Interviewer: The binder covers a patch of loops and strands on a bacterial cytidine deaminase, including its amino terminus.

The target sequence: MSIKIDTLIIKSKDVLKNSYSKYSNFKVGASVLGDNGKVYVGTNIENSSYGLTICAERVAIFSAVSDGVKLINKLVLTSEEDNYITPCGACRQVLSEFSNKYTEIILVNKKGEFIIKTVEELLPLAFKI

The starting 90-residue minibinder: NLLSERDREALIELFDELVEEGYVDYNYTFMRALRAGEMTYDDLYRFLLILSYEELEEILYYIEERYGDRVSERVIRIAERAAEEVRRRQ

Predicted complex (target, then binder):
């Protein structure tokens, strides 16, 4: 059975409340649909030591990979912001490891509107090497 | 190698039907390239690799039952190869 984009958006919004973001006060939720048809979720988990903070999309990606996912079908990213947020450079690089040109990155604003990007559109330099 | 016009037209109909029936999720990047005549046979394979095994089984079933004489043997082999690879990844 296929998973609709709306379902992924709902799951990413539902986990926002679990964000550990006391340092930034910026909640991010993510959901990942894997090549096994399963959905994995994540929120940003901050640390007082900046290098130990883990973004929402990496939590979701690593959960998927740990469960055997080899390729990501879709990744949804949502936050409490009116603007679309994009993955940071490190998260884009991690995402590229487990994606191909048909992996879709769905960026969702506070109103529930979304845009779709490819990994290449978010991280074009990674594909030249 | 771009999809033949015959394969392209059949695949558009196949995926439109599978999406309408709820068996496969819509993929905007794939369908745009397919409709525009920009899809290669390798691109088809790469797209199929992100699907679940259950979705690939539905694709193969629809090809056998409705599209078997409308798509080339190359498309059939690509779909079978993708299903084998995705099953192996489990």
């Amino acid at each position: 059975m296929s998973i609709k984009i709306d379902t992924l958006i709902i799951k990413s919004k539902d986990v926002l409340k679990n964000s550990y973001s006391k340092y930034s006060n910026f909640k991010v939720g993510a959901s990942v649909l894997g090549d096994n048809g399963k959905v994995y979720v994540g929120t940003n988990i901050e640390n007082s030591s900046y290098g130990l903070t883990i973004c929402a999309e990496r939590v979701a990606i690593f959960s998927a990979v740990s469960d055997g996912v080899k390729l990501i079908n879709k990744l949804v990213l949502t936050s409490e912001e009116d603007n679309y947020i994009t993955p940071c450079g490190a998260c884009r690089q991690v995402l590229s490891e487990f994606s191909n040109k048909y992996t879709e990155i769905i960026l969702v604003n506070k109103k529930g509107e979304f845009i779709i990007k490819t990994v290449e559109e978010l991280l074009p330099l990674a594909f030249k090497i | 190698n771009l999809l033949s016009e015959r394969d392209r037209e059949a695949l558009i109909e196949l995926f439109d039907e599978l999406v309408e029936e709820g068996y496969v999720d819509y993929n905007y990047t794939f369908m745009r390239a397919l409709r525009a005549g920009e899809m290669t046979y390798d691109d088809l394979y790469r797209f199929l690799l992100i699907l679940s095994y259950e979705e690939l089984e539905e694709i193969l079933y629809y090809i056998e039952e409705r599209y078997g004489d409308r798509v080339s043997e190359r498309v059939i082999r690509i779909a079978e190869r993708a299903a084998e690879e995705v099953r192996r990844r489990q």

What does this surface offer?

Designer: It mixes greasy target side chains, such as Leu71, Tyr102 and Ile116, with charged ones, such as Lys74, Lys101 and Glu104. All structures and outcomes here are computed predictions, plausible but unmeasured.

Interviewer: Each trial mutates the best binder so far, the parent sequence. Take p.Ile50Lys+p.Arg89Gly. Ile50, in helix 3, rests against target Leu71, Asn73 and Tyr102; Arg89, in helix 5, forms a salt bridge with target Asp35. Is binding impaired?

Designer: Yes, severely, by prediction, and no reliable bound arrangement emerges. Putting charge into a greasy contact could be responsible, as could removing the bridge.

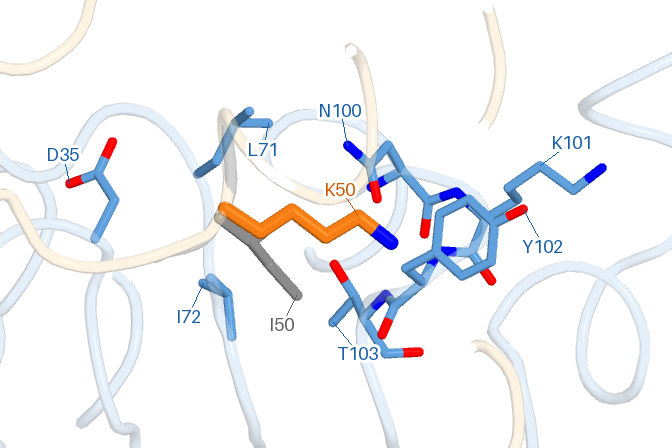
The p.Ile50Lys variant overlaid on the parent's pose near target Leu71 and Tyr102, with the old side chain gray, the new orange and target residues blue. Only one of the repeated predictions is pictured each time, with dashes for its possible hydrogen bonds; some don't hold up in repeat predictions, and the text doesn't count them.

Interviewer: Binder Asp43, in helix 3, pairs with target Lys101 and touches Tyr102; binder loop residue Ser52 meets target Asn36. Should I expect p.Asp43Ile+p.Ser52Arg to boost binding?

Designer: No, expect a steep decline. The binder cannot be placed with confidence. Isoleucine cannot keep the charge pair, though the bulky arginine may also contribute.

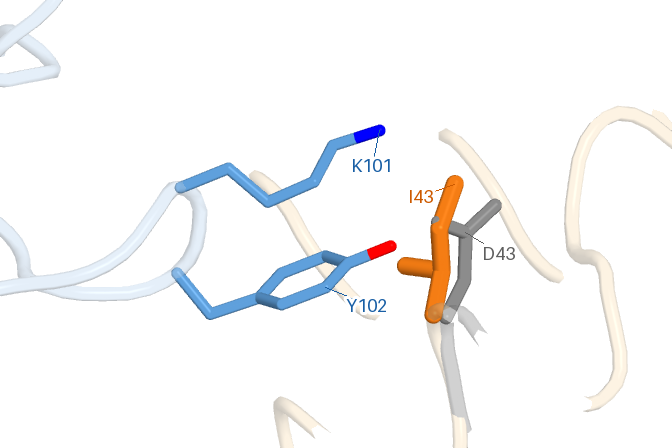
The p.Asp43Ile variant overlaid on the parent's pose beside target Lys101 and Tyr102.

Interviewer: Binder loop residue Leu51 only grazes target Asp35 and Asn73. Tighter or looser after p.Leu51Met?

Designer: Looser, in the prediction. Methionine grazes the same residues, but binder Ser52 loses touch with target Asn36, perhaps because the loop shifts.

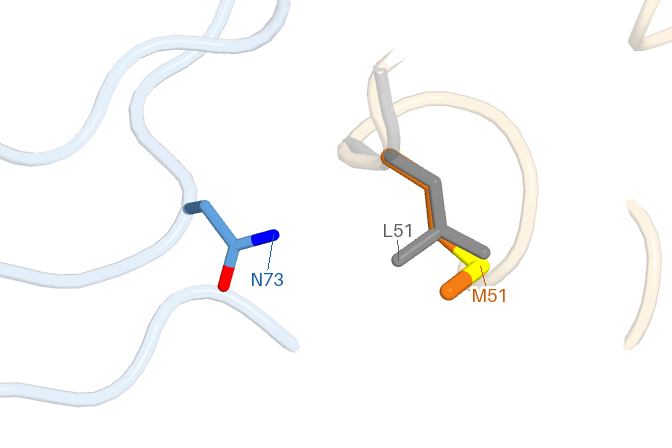
Mutation p.Leu51Met beside target Asn73.

Interviewer: Binder Arg46, in helix 3, leans on target Tyr102, and its backbone hydrogen-bonds to target Asn100. Label p.Arg46Gln as gain, loss or neutral.

Designer: A predicted gain, so this becomes the parent sequence. Glutamine makes the same contacts, which leaves the gain unexplained. Removing positive charge near target Lys101 is one possibility.

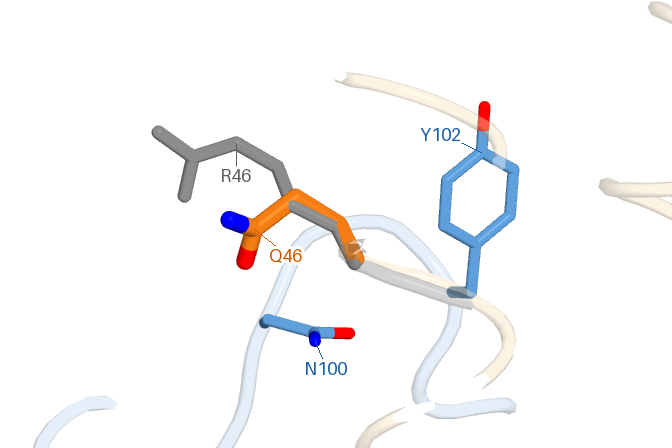
Mutation p.Arg46Gln with target Asn100 and Tyr102.

Interviewer: Binder loop residue Asn27 hydrogen-bonds to the backbone of target Tyr102 and touches target Glu104, while Gln46 has the contacts just described. Is p.Asn27Asp+p.Gln46Tyr predicted to be the better binder?

Designer: No, predicted far worse. Tyrosine keeps the glutamine's contacts, but aspartate brings negative charge beside target Glu104, which loses a hydrogen bond to binder Thr29. Repulsion is a plausible cause, though not isolated.

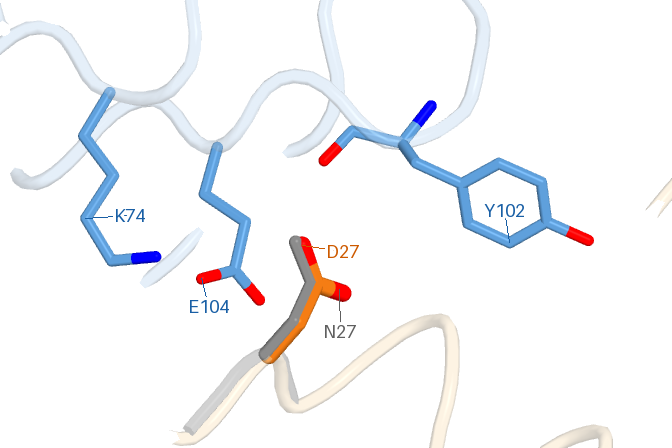
Mutation p.Asn27Asp among target Lys74, Tyr102 and Glu104.

Interviewer: Back to binder Ile50, nestled against target Leu71, Asn73 and Tyr102. Is binding impaired by p.Ile50Met?

Designer: Yes, heavily, in the model. Methionine keeps those neighbours and reaches target Thr103, while binder Gln46 loses target Tyr102. The site seems to prefer isoleucine's compact, branched shape, so hydrophobicity alone may not suffice.

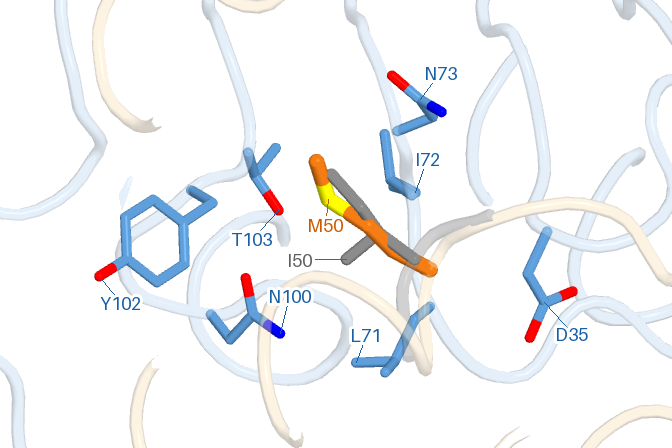
Mutation p.Ile50Met among target Leu71, Asn73, Tyr102 and Thr103.

Interviewer: Binder Met39, in a loop, contacts target Tyr102; binder Leu49, in helix 3, skims target Asp35 and Leu71. Should I expect a boost from p.Met39Val+p.Leu49Glu?

Designer: Yes, a boost is predicted, and both join the parent sequence. Valine hardly reaches Tyr102, glutamate settles against Leu71, and binder Gln46 gains contact with target Lys101. Glutamate may suit this lysine-bearing surface, but either mutation could be responsible.

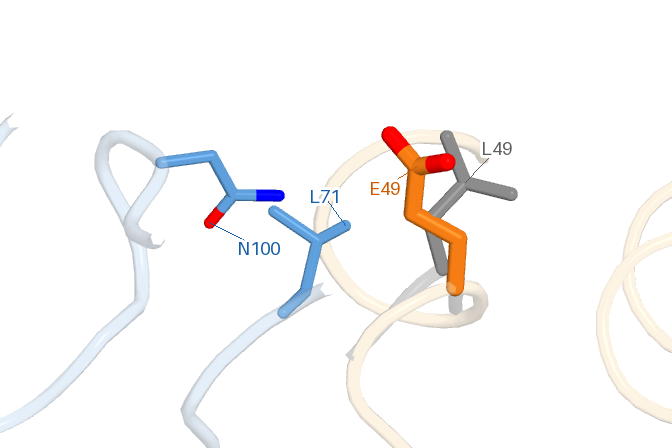
Mutation p.Leu49Glu near target Leu71 and Asn100.

Interviewer: Binder Tyr28, in helix 2, lies against target Ile5 and Ile116, its backbone bonded to target Glu104. Binder Glu64, in helix 4, has no lasting contact. Tighter or looser after p.Tyr28His+p.Glu64Tyr?

Designer: Neither, really, by prediction, so the parent sequence stays. Histidine keeps Glu104 and Ile116 but loses Ile5, and the new tyrosine finds no steady partner. A smaller ring apparently suffices.

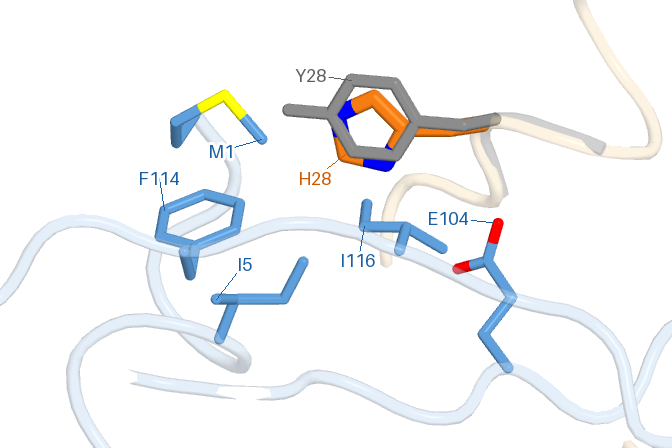
Mutation p.Tyr28His near target Ile5, Glu104 and Ile116.

Interviewer: Binder Asn27 bonds to target Tyr102's backbone, and binder Asp43 pairs with target Lys101. Is p.Asn27Asp+p.Asp43Glu a gain, a loss or neutral?

Designer: A large predicted loss. Glutamate preserves the salt bridge, although binder Gln46 loses Lys101. Asp27 again gives up the backbone bond and sits near target Glu104. Suspicion falls on that aspartate, without clearing the longer glutamate.

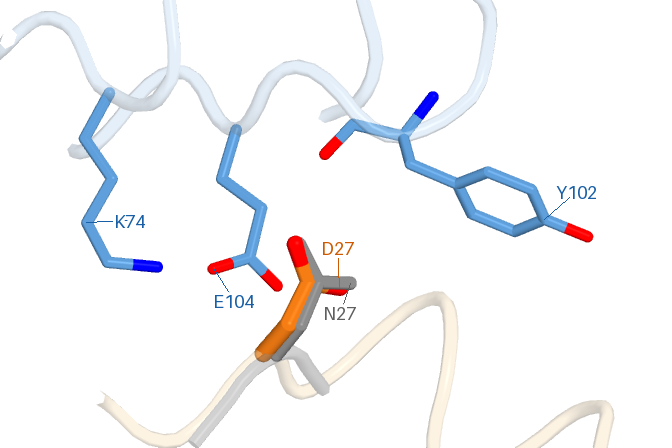
Mutation p.Asn27Asp beside target Lys74, Tyr102 and Glu104.

Interviewer: Binder Tyr28 touches target Ile5 and Ile116; binder Gln46 touches target Lys101 and Tyr102. Is p.Tyr28Arg+p.Gln46Glu predicted to bind better?

Designer: No, predicted much worse. Yet both add hydrogen bonds to the target backbone, arginine at Ile116 and glutamate at Lys101. Ile5 contact goes, but that is tolerated with histidine, so the contacts don't explain this. Stripping water from the new charges may be costly.

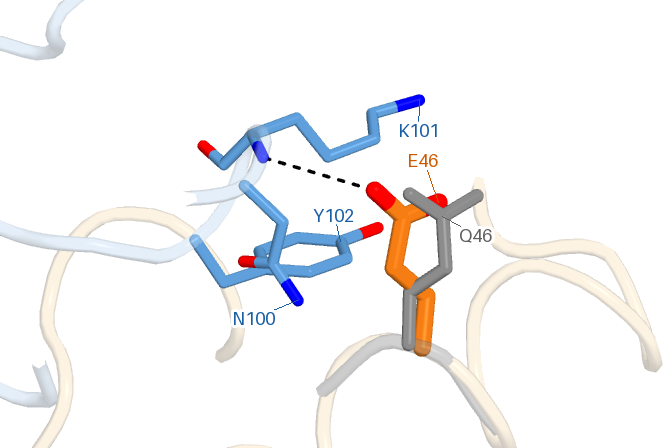
Mutation p.Gln46Glu with target Asn100, Lys101 and Tyr102.

Interviewer: Binder loop residue Val24 has no stable target contact; binder Phe47, in helix 3, lies against target Tyr102. Is binding impaired by p.Val24Ile+p.Phe47Arg?

Designer: Not at all; it's predicted to improve, and both enter the parent sequence. Isoleucine brushes target Ser2, and arginine brushes target Asn73 and Tyr102. Binder Gly22 and Asp25 gain backbone hydrogen bonds to Ser2, and Asp25 bonds to Asn73 as binder Ile50 stops doing so. A better-seated loop may explain it, with neither mutation earning sole credit.

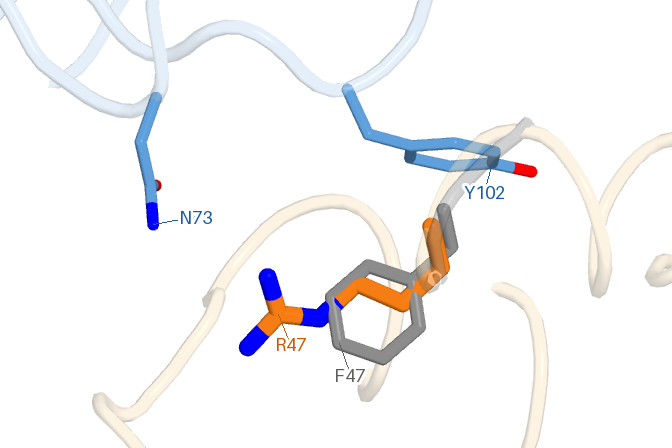
Mutation p.Phe47Arg near target Asn73 and Tyr102.

Interviewer: Binder loop residue Asp25 now bonds to target Ser2 and Asn73 and bridges to Lys74. Binder Glu49 touches target Leu71 and hydrogen-bonds to Asn100. Should p.Asp25Asn+p.Glu49Asp boost binding?

Designer: No, expect a decline. Asparagine bonds to target Ser2 and Ile3 but loses the salt bridge and the Asn73 bond. The shorter Asp49 keeps Leu71 but misses Asn100. Either change could matter.

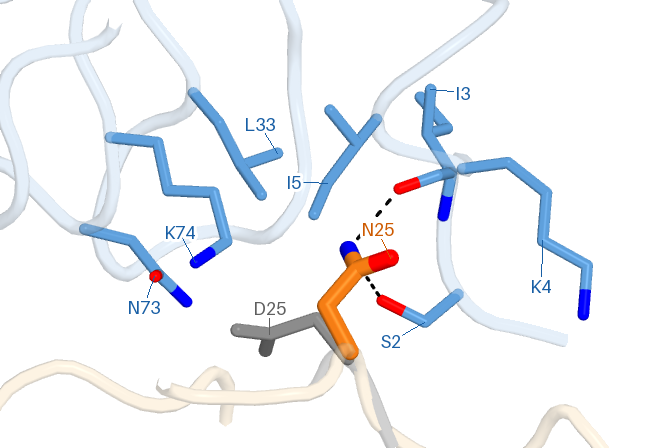
Mutation p.Asp25Asn among target Ser2, Ile3, Asn73 and Lys74.

Interviewer: Binder Val86, in helix 5, scarcely meets target Asp35. Tighter or looser after p.Val86His?

Designer: Neither, in the model, and it isn't kept. Histidine hydrogen-bonds to Asp35's backbone and other bonds appear, while binder Tyr28 loses target Phe114. These changes may cancel.

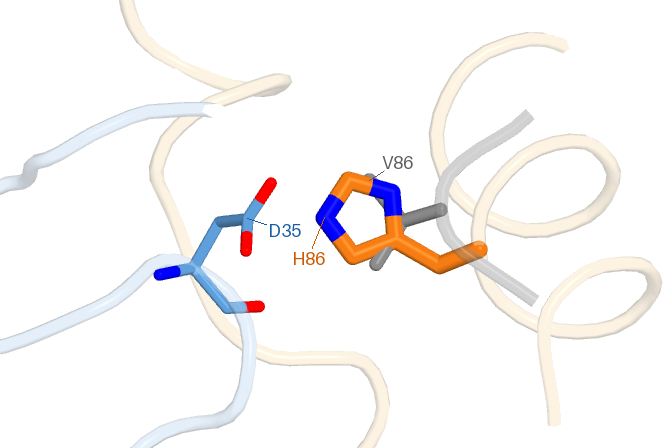
Mutation p.Val86His beside target Asp35.

Interviewer: Binder Phe30, in helix 2, rests on target Tyr102; binder Leu51 skims target Asp35 and Asn73. Label p.Phe30Leu+p.Leu51Met as gain, loss or neutral.

Designer: Neutral, by prediction; the parent sequence stands. Both keep their contacts, and binder Asp43 and Arg47 add interactions with Tyr102. The methionine is unfavorable alone in the starting design, so leucine or the intervening mutations may offset it.

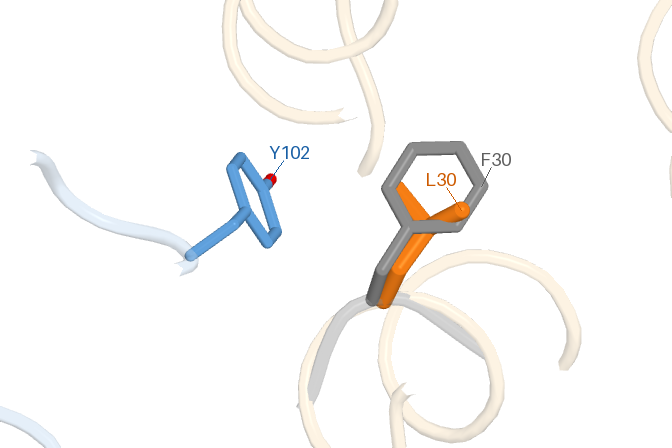
Mutation p.Phe30Leu beside target Tyr102.

Interviewer: With binder Asp25 engaging target Ser2, Asn73 and Lys74, and binder Glu49 engaging target Leu71 and Asn100, is p.Asp25Ser+p.Glu49Asp predicted to be better?

Designer: No, predicted worse. Serine retains only the backbone bond to Ser2, and aspartate only the Leu71 contact. Lost polar contacts probably matter, but both position 25 variants carry p.Glu49Asp, so the blame can't be divided.

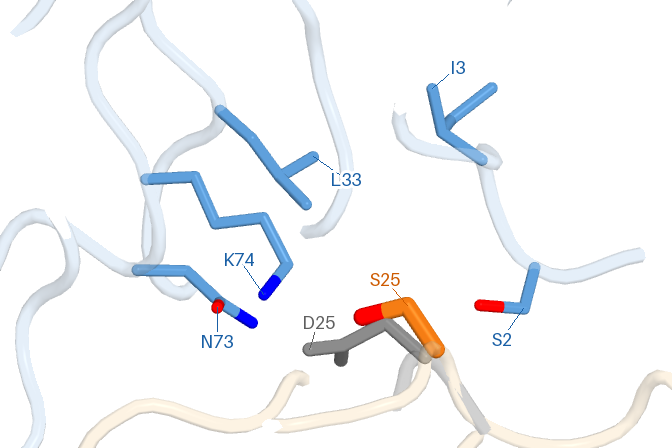
Mutation p.Asp25Ser among target Ser2, Asn73 and Lys74.

Interviewer: Binder loop residue Gly22 bonds to target Ser2, backbone to backbone. Is binding impaired by p.Gly22Trp?

Designer: Yes, the model says so. The bond survives and tryptophan adds contact with target Lys4, so the contacts offer no explanation. The loop may need glycine's backbone freedom.

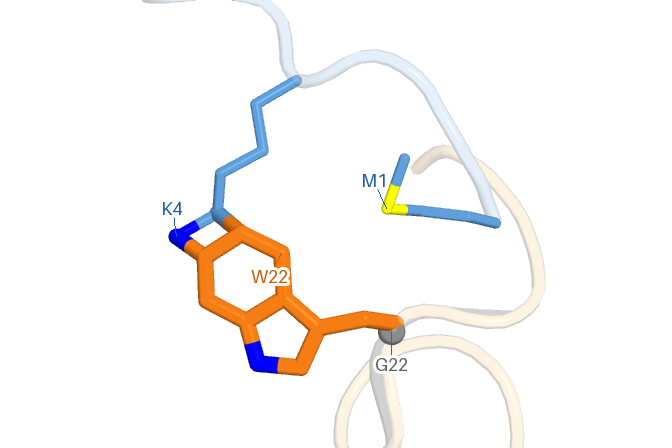
Mutation p.Gly22Trp near target Met1 and Lys4.

Interviewer: Binder Asn27 holds target Tyr102's backbone; binder Glu49 meets target Leu71 and Asn100. Should I expect a boost from p.Asn27Thr+p.Glu49Met?

Designer: No, expect a sharp decline. Threonine touches target Glu104 but lacks the backbone bond, and methionine only grazes its neighbours. Binder Asp25 also loses its bonds to target Asn73 and Lys74. Threonine is uncharged, so if position 27 is responsible, the missing hydrogen bond fits all its variants better than repulsion alone.

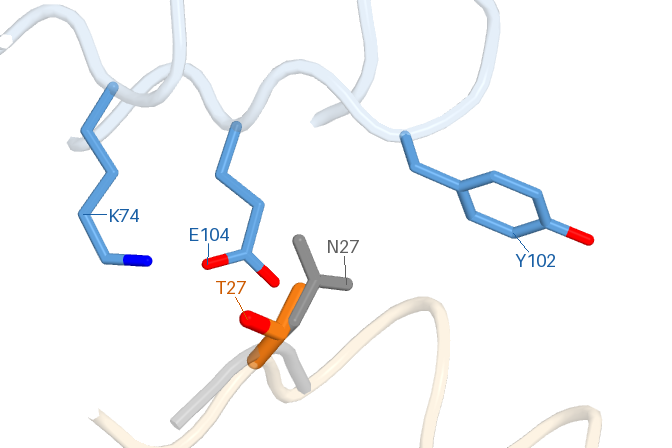
Mutation p.Asn27Thr among target Lys74, Tyr102 and Glu104.

Interviewer: Binder Asp43 pairs with target Lys101 and touches Tyr102. Tighter or looser after p.Asp43Asn?

Designer: Far looser, by prediction, with no dependable placement on the target. Asparagine is nearly the same size but neutral, which suggests that the salt bridge is an anchor.

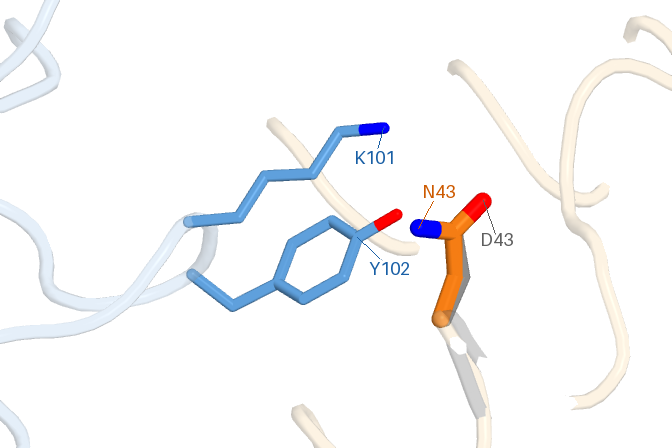
The p.Asp43Asn variant overlaid on the parent's pose beside target Lys101 and Tyr102.

Interviewer: Which design comes out best overall?

Designer: The one carrying p.Val24Ile+p.Met39Val+p.Arg46Gln+p.Phe47Arg+p.Leu49Glu. It is predicted to be far better than the start, with a confidently modelled interface.

Its sequence: NLLSERDREALIELFDELVEEGYIDYNYTFMRALRAGEVTYDDLYQRLEILSYEELEEILYYIEERYGDRVSERVIRIAERAAEEVRRRQ

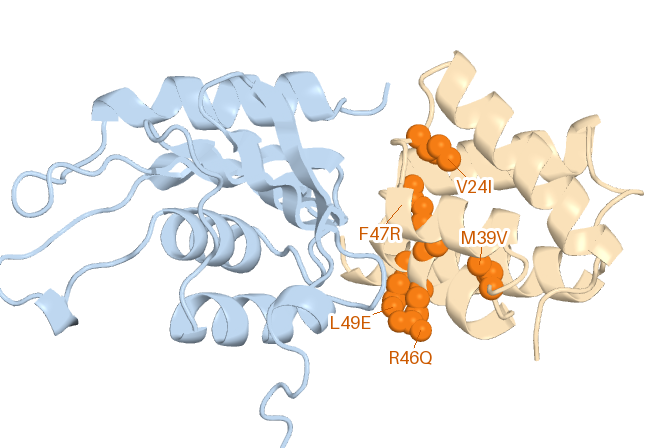
The final complex, with the target pale blue, the binder pale orange and side chains that differ from the start as orange spheres.

Interviewer: What does this target want from a binder?

Designer: From single mutations, the predictions favor aspartate at binder position 43, facing target Lys101, and isoleucine at 50, against target Leu71, Asn73 and Tyr102. They also prefer glutamine over arginine at 46, and glycine over tryptophan at 22.

Paired mutations point, less firmly, to asparagine at 27 for target Tyr102's backbone, aspartate at 25 for target Lys74, and glutamate at 49, long enough to reach target Asn100. A ring at 28 suits target Ile116, and phenylalanine or leucine at 30 suits target Tyr102. Binder Thr29 hydrogen-bonds to target Glu104, though no trial varies it.

The predictions argue against removing the charge at 43, putting a long or charged side chain at 50, adding bulk at 22, or placing an acid beside target Glu104. They favor preserving these matches of shape and charge over simply adding contacts.